Stepwise editing of a minibinder against a Sutcliffiella WXG100 protein

Target, a WXG100 family type VII secretion target from Sutcliffiella: MGTVSYARNQVSEIVSNRSSLTRVIDQLNSFKTTLNSGWQAKEIDYVNIAIDNINKEITRITNELESIENAIMTAAYEIEREEREARERAEREARERAEREKAANK

Starting design, a 93-residue minibinder: DDKDDDFEEMLEELKDAAENGDIEEIVEVIIEILKPDADDDEDDDEEDEAEEAIQNLEPAADLMSEAYRLKKRLTDDDDDDDDNVKKWLRRMR

In silico complex, binder last:
């Protein structure tokens, strides 16, 4: 499998994880809404703060994951370009070597 | 009241876990806060709503742990991040 294809597969898994984390945020917000409509105690304020902190951390890591996805794709394209250029140099050297050997046999 | 002191201690643990980004500890402390008192009416049919909330939190803890591991692997401070990603791709492909 080529480097870009491998990188796309890895990024696809990370995107799936980001989608799952976004779903968790929605579920926690729904739970918070249900909690606040049913309970009226001081303790609920602390749980609301905790849920908000979890959502904030999930949002932070999903943003970092998106940056990592972009870095993976960028690095994959750079690796394939470098390998293509190295292969072209090796092919040019092989041709030049063959020409020198042909000339030497004369 | 001893109960108020225990609750404030749990909130300090939650604050510390959130500052460290330790989602697994955050989930564990929320579970303790939502759990009914075990001695009062110990019952396997206790708050199904709390159990549903816990089930929603468990996948988040796993995914966050995987995300933090990936971030740590790719942002090692030996080199800049682009070189770390290239080394990772060359190794893993």
């Amino acid at each position: 499998m080529g480097t870009v294809s491998y990188a796309r597969n890895q990024v696809s898994e990370i995107v799936s994880n980001r989608s799952s984390l976004t779903r968790v945020i929605d579920q926690l917000n729904s739970f918070k809404t249900t909690l606040n409509s049913g309970w009226q105690a001081k303790e609920i304020d602390y749980v609301n703060i905790a849920i908000d902190n979890i959502n904030k951390e999930i949002t932070r890591i999903t943003n970092e994951l998106e940056s990592i996805e972009n870095a993976i794709m960028t690095a994959a394209y750079e690796i394939e370009r470098e390998e293509r250029e190295a292969r072209e140099r090796a092919e040019r050297e092989a041709r030049e070597r063959a020409e020198r050997e042909k000339a030497a046999n004369k | 009241d001893d109960k108020d002191d225990d609750f404030e201690e749990m909130l300090e643990e939650l604050k510390d876990a959130a500052e460290n980004g330790d989602i697994e500890e955050i989930v564990e402390v929320i579970i303790e806060i939502l759990k009914p008192d075990a001695d009062d009416d110990e019952d396997d049919d206790e708050e199904d709503e709390a159990e549903e909330a816990i089930q929603n939190l468990e996948p988040a803890a796993d995914l966050m742990s995987e995300a933090y591991r990936l971030k740590k692997r790719l942002t090692d401070d030996d080199d800049d991040d682009d070189d770390n990603v290239k080394k990772w791709l060359r190794r893993m492909r």

The site was a long, helical surface, largely hydrophobic with charged residues along it. Binder helices 1 and 2 lay against target Y46, A50 and I54. Helix 3 ran along target I14, L21, L28, F31 and I61, while helix 4 covered target Y6, I72 and I79 and formed salt bridges with target E78, E82 and E83.

All structures and binding effects here were computed and await experimental confirmation. Each candidate was made from, and compared with, the best design so far, called the template.

Candidate 1. Swapping in A67G left predicted binding about level with the template. In helix 3, the alanine methyl had rested on target I61 and L65, which glycine hardly reached. Contacts with target F31 and S20 also lapsed elsewhere, apparently at little cost. The edit was not kept.

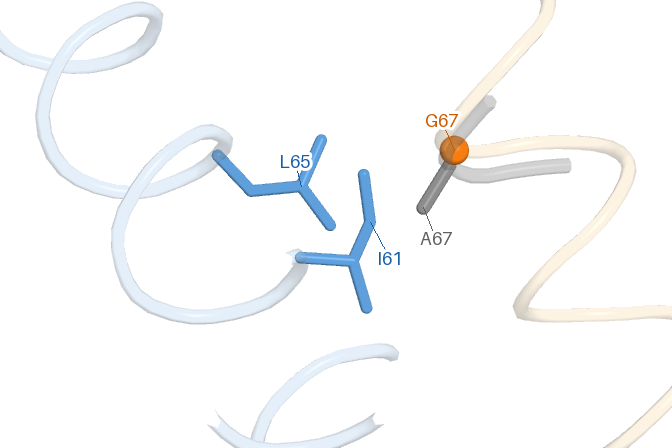
Binder A67G near target I61 and L65, with the old residue in gray, the new in orange and the target residues in blue. Each close-up shows one of several predicted models, with close polar atoms joined by dashes; the discussion ignores those that don't recur across predictions.

Candidate 2. Given L63I, expected binding was essentially unaltered. This helix 3 leucine had touched target N17, S20 and L21, and isoleucine gave up only S20. A similarly sized hydrophobic side chain seemed an adequate substitute, and the template stayed.

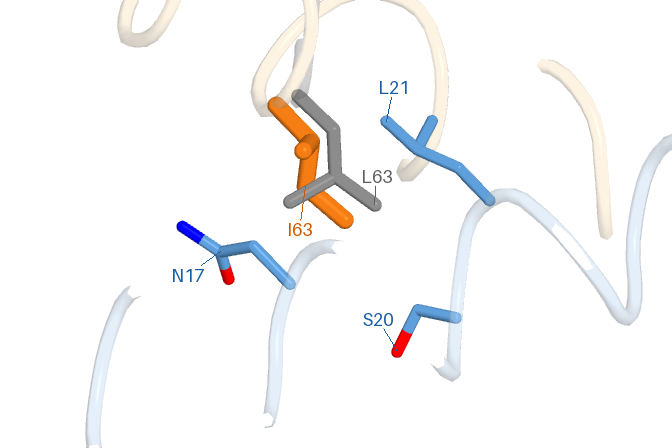
Binder L63I beside target N17, S20 and L21.

Candidate 3. When the binder took on I30Y+R90V, its predicted engagement was preserved. In helix 2, tyrosine traded target A50 for I51 while retaining I54. In helix 4, valine lost the arginine's salt bridge to target E82 and most of its contact with I79. The effects may have been small or may have cancelled. Neither edit was retained.

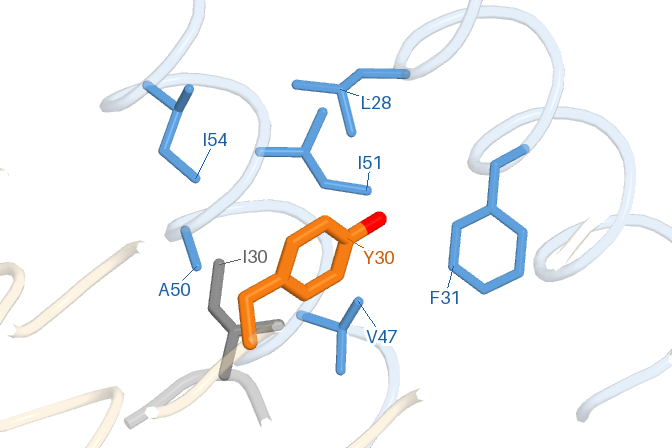
Binder I30Y among target F31, A50, I51 and I54.

Candidate 4. The E46F+N56T variant was predicted to bind better. Both positions lay in helix 3. Glutamate 46 had lacked a steady contact, whereas phenylalanine settled against target L35 and W39. Threonine kept the asparagine's contact with target Q27, hydrogen-bonded to it and also reached V24. Added nonpolar burial plausibly outweighed the loss of contact between binder I30 and target I54, though neither edit was tested alone. This became the template.

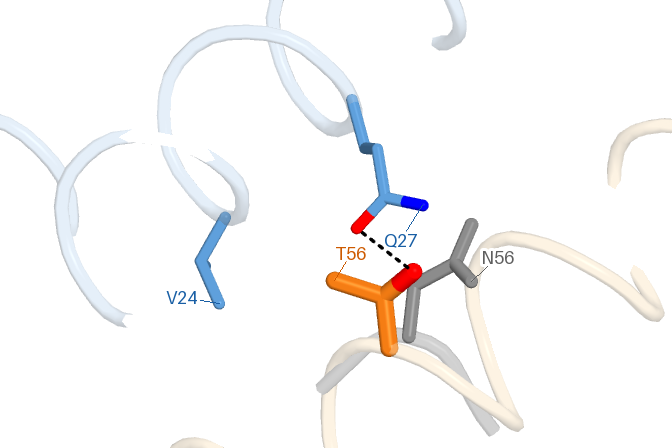
Binder N56T beside target V24 and Q27.

Candidate 5. On evaluation, M64R+L89N was computed to bind far more weakly than the template. Helix 3 M64 had nestled among target L21, E57, I58 and I61, and helix 4 L89 among target Y6, A7, I72, A75, A76 and I79. The variant could not be reliably placed on the target. Burying charged or polar groups in these mostly hydrophobic patches was probably costly, but each edit's share was unknown. Both were discarded.

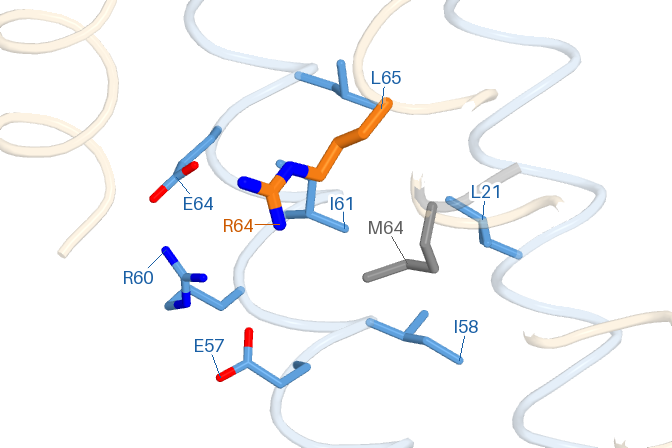
Binder M64R, laid onto the earlier design's pose, near target L21, E57, I58 and I61.

Candidate 6. With I30P swapped in, modelled binding ended up much like the template's. Proline kept the isoleucine's contact with target A50 and added I54. Elsewhere, binder I26 gained target E57 and binder M64 lost target I61. Proline usually strains a helix, yet no net penalty appeared at this point in helix 2. The template was unchanged.

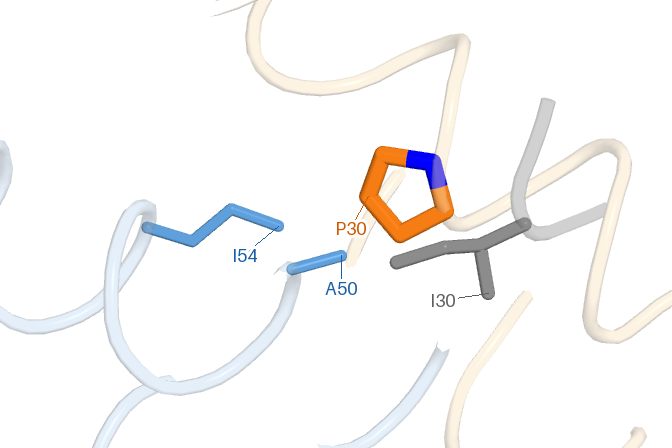
Binder I30P next to target A50 and I54.

Candidate 7. Given K71E+K86F, binding was expected to stay about the same. Helix 3 K71 had paired with target E64 while lying near the like-charged R60. Glutamate reversed this, pairing with R60 beside E64, and so probably exchanged one compromise for another. Helix 4 F86 still lay on target A75, E78 and I79, without the lysine's salt bridges to E78 and E82. The pair was not adopted.

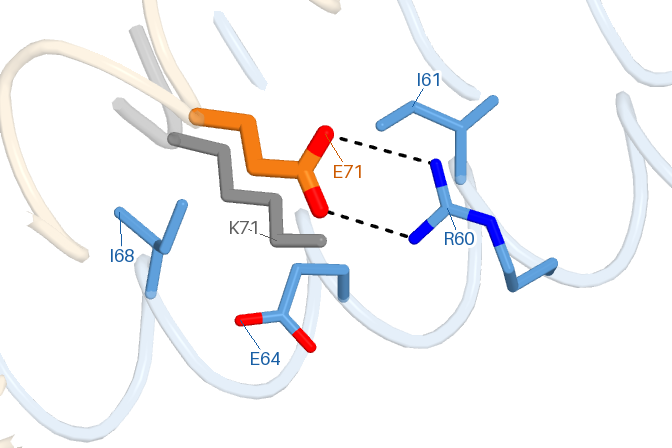
Binder K71E near target R60, I61, E64 and I68.

Candidate 8. Once the binder carried E19Y, its computed engagement was much as before. Neither glutamate nor tyrosine at this helix 1 position touched the target steadily, so the ring presumably had nothing to contribute. The edit was dropped.

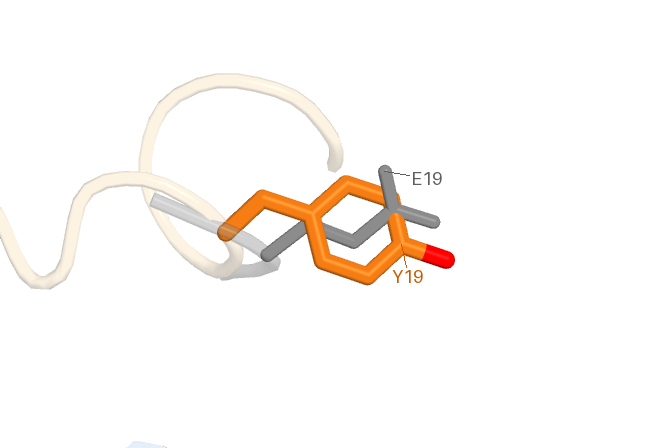
Binder E19Y, with no target residue close enough to draw.

Candidate 9. For the A18I+L57A variant, the prediction was worse binding. Helix 1 A18 had touched target N53, and helix 3 L57 had leaned on target L28. No dependable bound arrangement emerged to show the new contacts. The larger isoleucine might have crowded its neighbours, or the smaller alanine might have left a hydrophobic gap. The template stood.

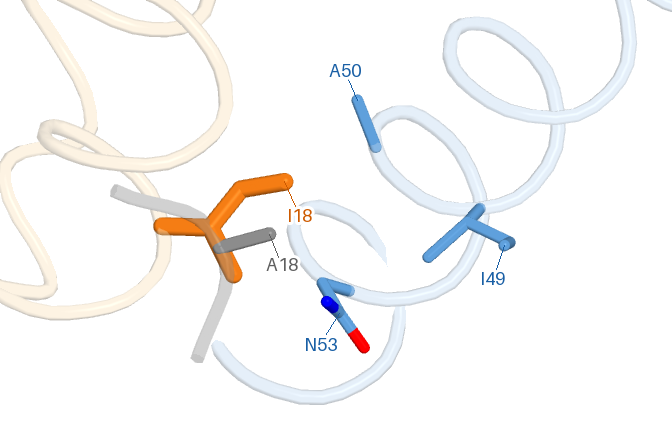
Binder A18I near target I49, A50 and N53.

Candidate 10. Evaluation of L74F gave far stronger predicted binding than the template. The helix 3 leucine had only grazed target I68 and I72, whereas phenylalanine pressed against both and extended to Q10 and I14. Contacts also shifted elsewhere: binder L63 gained a backbone hydrogen bond to target N17, and binder W88 left target I72. The larger ring appeared to fill an underoccupied hydrophobic space. The edit was carried forward.

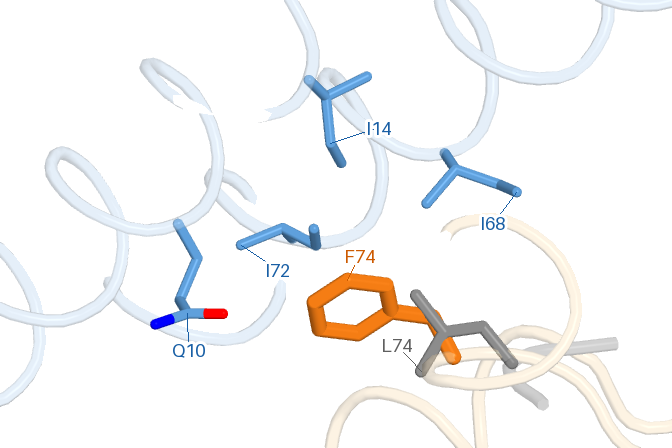
Binder L74F among target Q10, I14, I68 and I72.

Candidate 11. Swapping in A67I+W88L produced a far weaker predicted binder. Helix 3 A67 had sat against target I61, and helix 4 W88 had covered target Y6 and Q10. The variant's placement was too uncertain to assign contacts. Since glycine had been tolerated at position 67, isoleucine may have been too bulky there, although losing the broad tryptophan ring could equally have been responsible. Neither edit was kept.

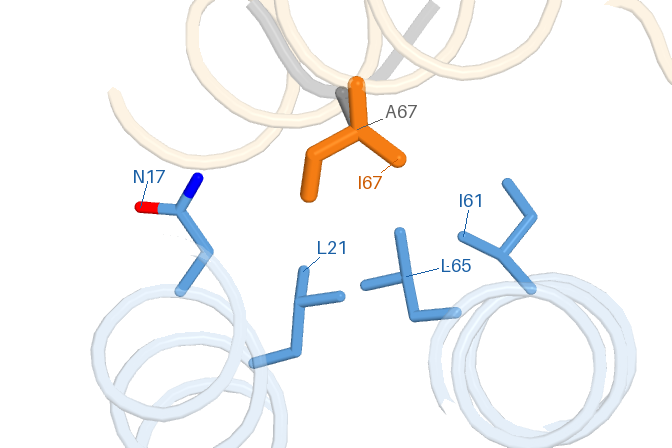
Binder A67I near target N17, L21, I61 and L65.

Candidate 12. Given L14S, expected binding was about unaltered. Helix 1 exchanged the leucine's hydrophobic contact with target A50 for a serine hydrogen bond to N53, and binder I30 picked up target I51. These gains may have offset the lost packing. The template remained.

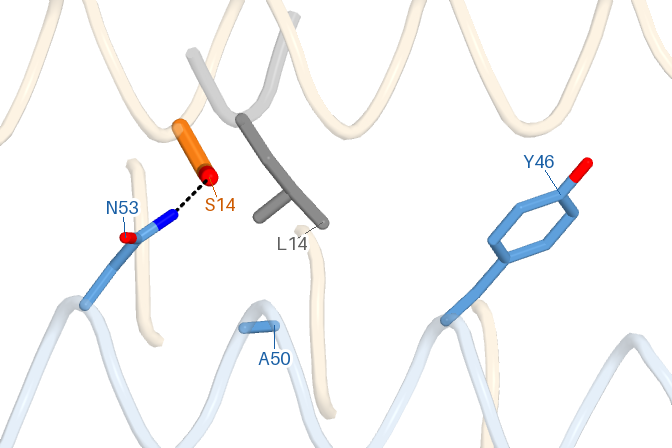
Binder L14S beside target Y46, A50 and N53.

Candidate 13. When the binder took on E8D+R69K, modelled engagement was maintained. Helix 1 E8 had merely brushed target Y46, and the shorter aspartate made no lasting contact. Neither arginine nor lysine at position 69, in helix 3, engaged the target steadily. Both edits conserved charge, and new contacts elsewhere with target K42 and E43 brought no evident benefit. The pair was set aside.

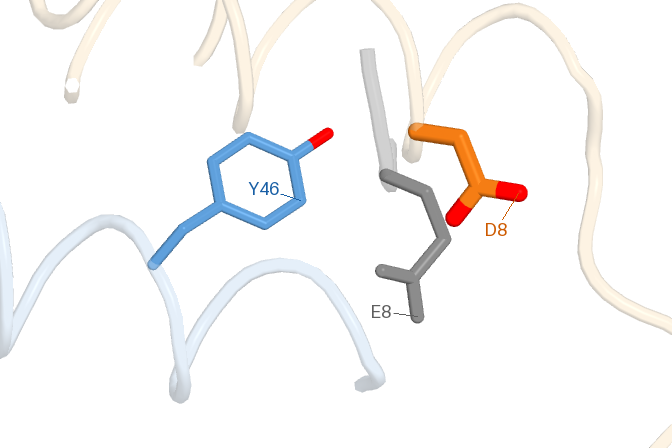
Binder E8D near target Y46.

Candidate 14. The L11F+D37M variant came out as a better predicted binder. In helix 1, phenylalanine lay on target Y46, as leucine had. In helix 2, methionine replaced an aspartate with no steady partner and reached target W39 and E43. Aromatic contact at position 11 or a flexible, uncharged side chain at 37 could have helped, but the two were not separated. Both entered the template.

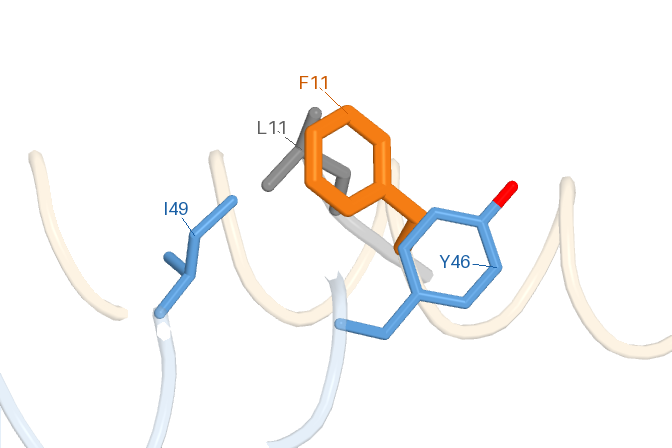
Binder L11F beside target Y46 and I49.

Candidate 15. Evaluated alone, A18I was computed to bind more strongly than the template. The helix 1 alanine now scarcely met target N53, whereas isoleucine reached the nonpolar I49 and A50, a likely source of the gain. Binder I23 also gained target N53, while binder M64 lost target L21 and I61. The result pointed to L57A as the liability in candidate 9, although the template had since changed. The edit was retained.

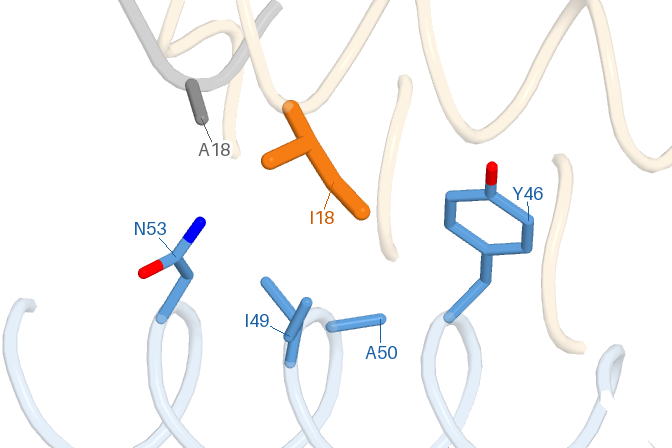
Binder A18I among target Y46, I49, A50 and N53.

Candidate 16. With D41V swapped in, predicted binding roughly matched the template. This loop aspartate had made no steady contact, and valine only skimmed target W39, probably burying too little surface to matter. The edit was not taken up.

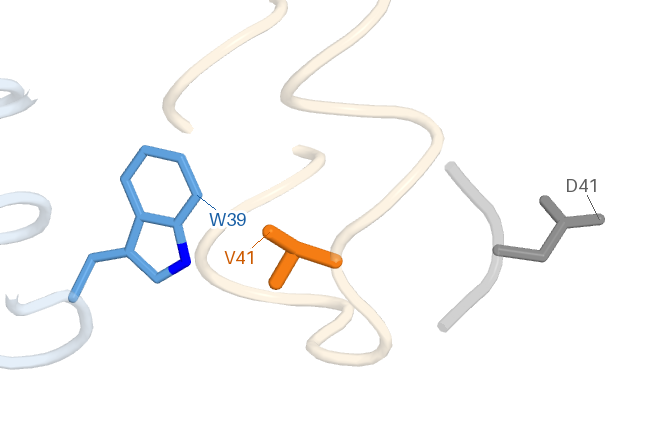
Binder D41V near target W39, with the old binder laid onto the new pose.

The best design was candidate 15, carrying L11F+A18I+D37M+E46F+N56T+L74F. It was predicted to bind far better than the starting design, and its interface was modelled with confidence.

Final sequence: DDKDDDFEEMFEELKDAIENGDIEEIVEVIIEILKPMADDDEDDDFEDEAEEAIQTLEPAADLMSEAYRLKKRFTDDDDDDDDNVKKWLRRMR

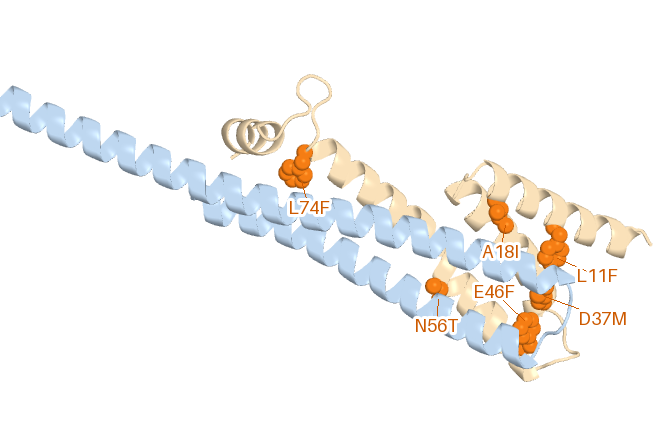
The final complex, with the target in pale blue, the binder in pale orange and the side chains that differ from the start as orange spheres.

Overall, the predictions favored hydrophobic side chains large enough to reach the target's nonpolar patches. The clearest cases were binder F74, against target I14, I68 and I72, and binder I18, against target I49 and A50. Other gains were supported only in pairs: binder F46 with T56, covering target L35, W39 and V24 and hydrogen-bonding to Q27, and binder F11 with M37, at target Y46 and W39.

The predictions also favored keeping binder L57, M64 and L89 hydrophobic and substantial, W88 aromatic and position 67 small, though the losses behind this advice all came from paired edits. Binder positions 14, 30 and 63 tolerated the replacements tried, while reshuffling salt bridges or editing residues that stayed clear of the target brought no predicted gain. The changes to avoid were charged or polar groups in the hydrophobic patches around binder positions 64 and 89, smaller side chains at 57 and 88, and added bulk at 67.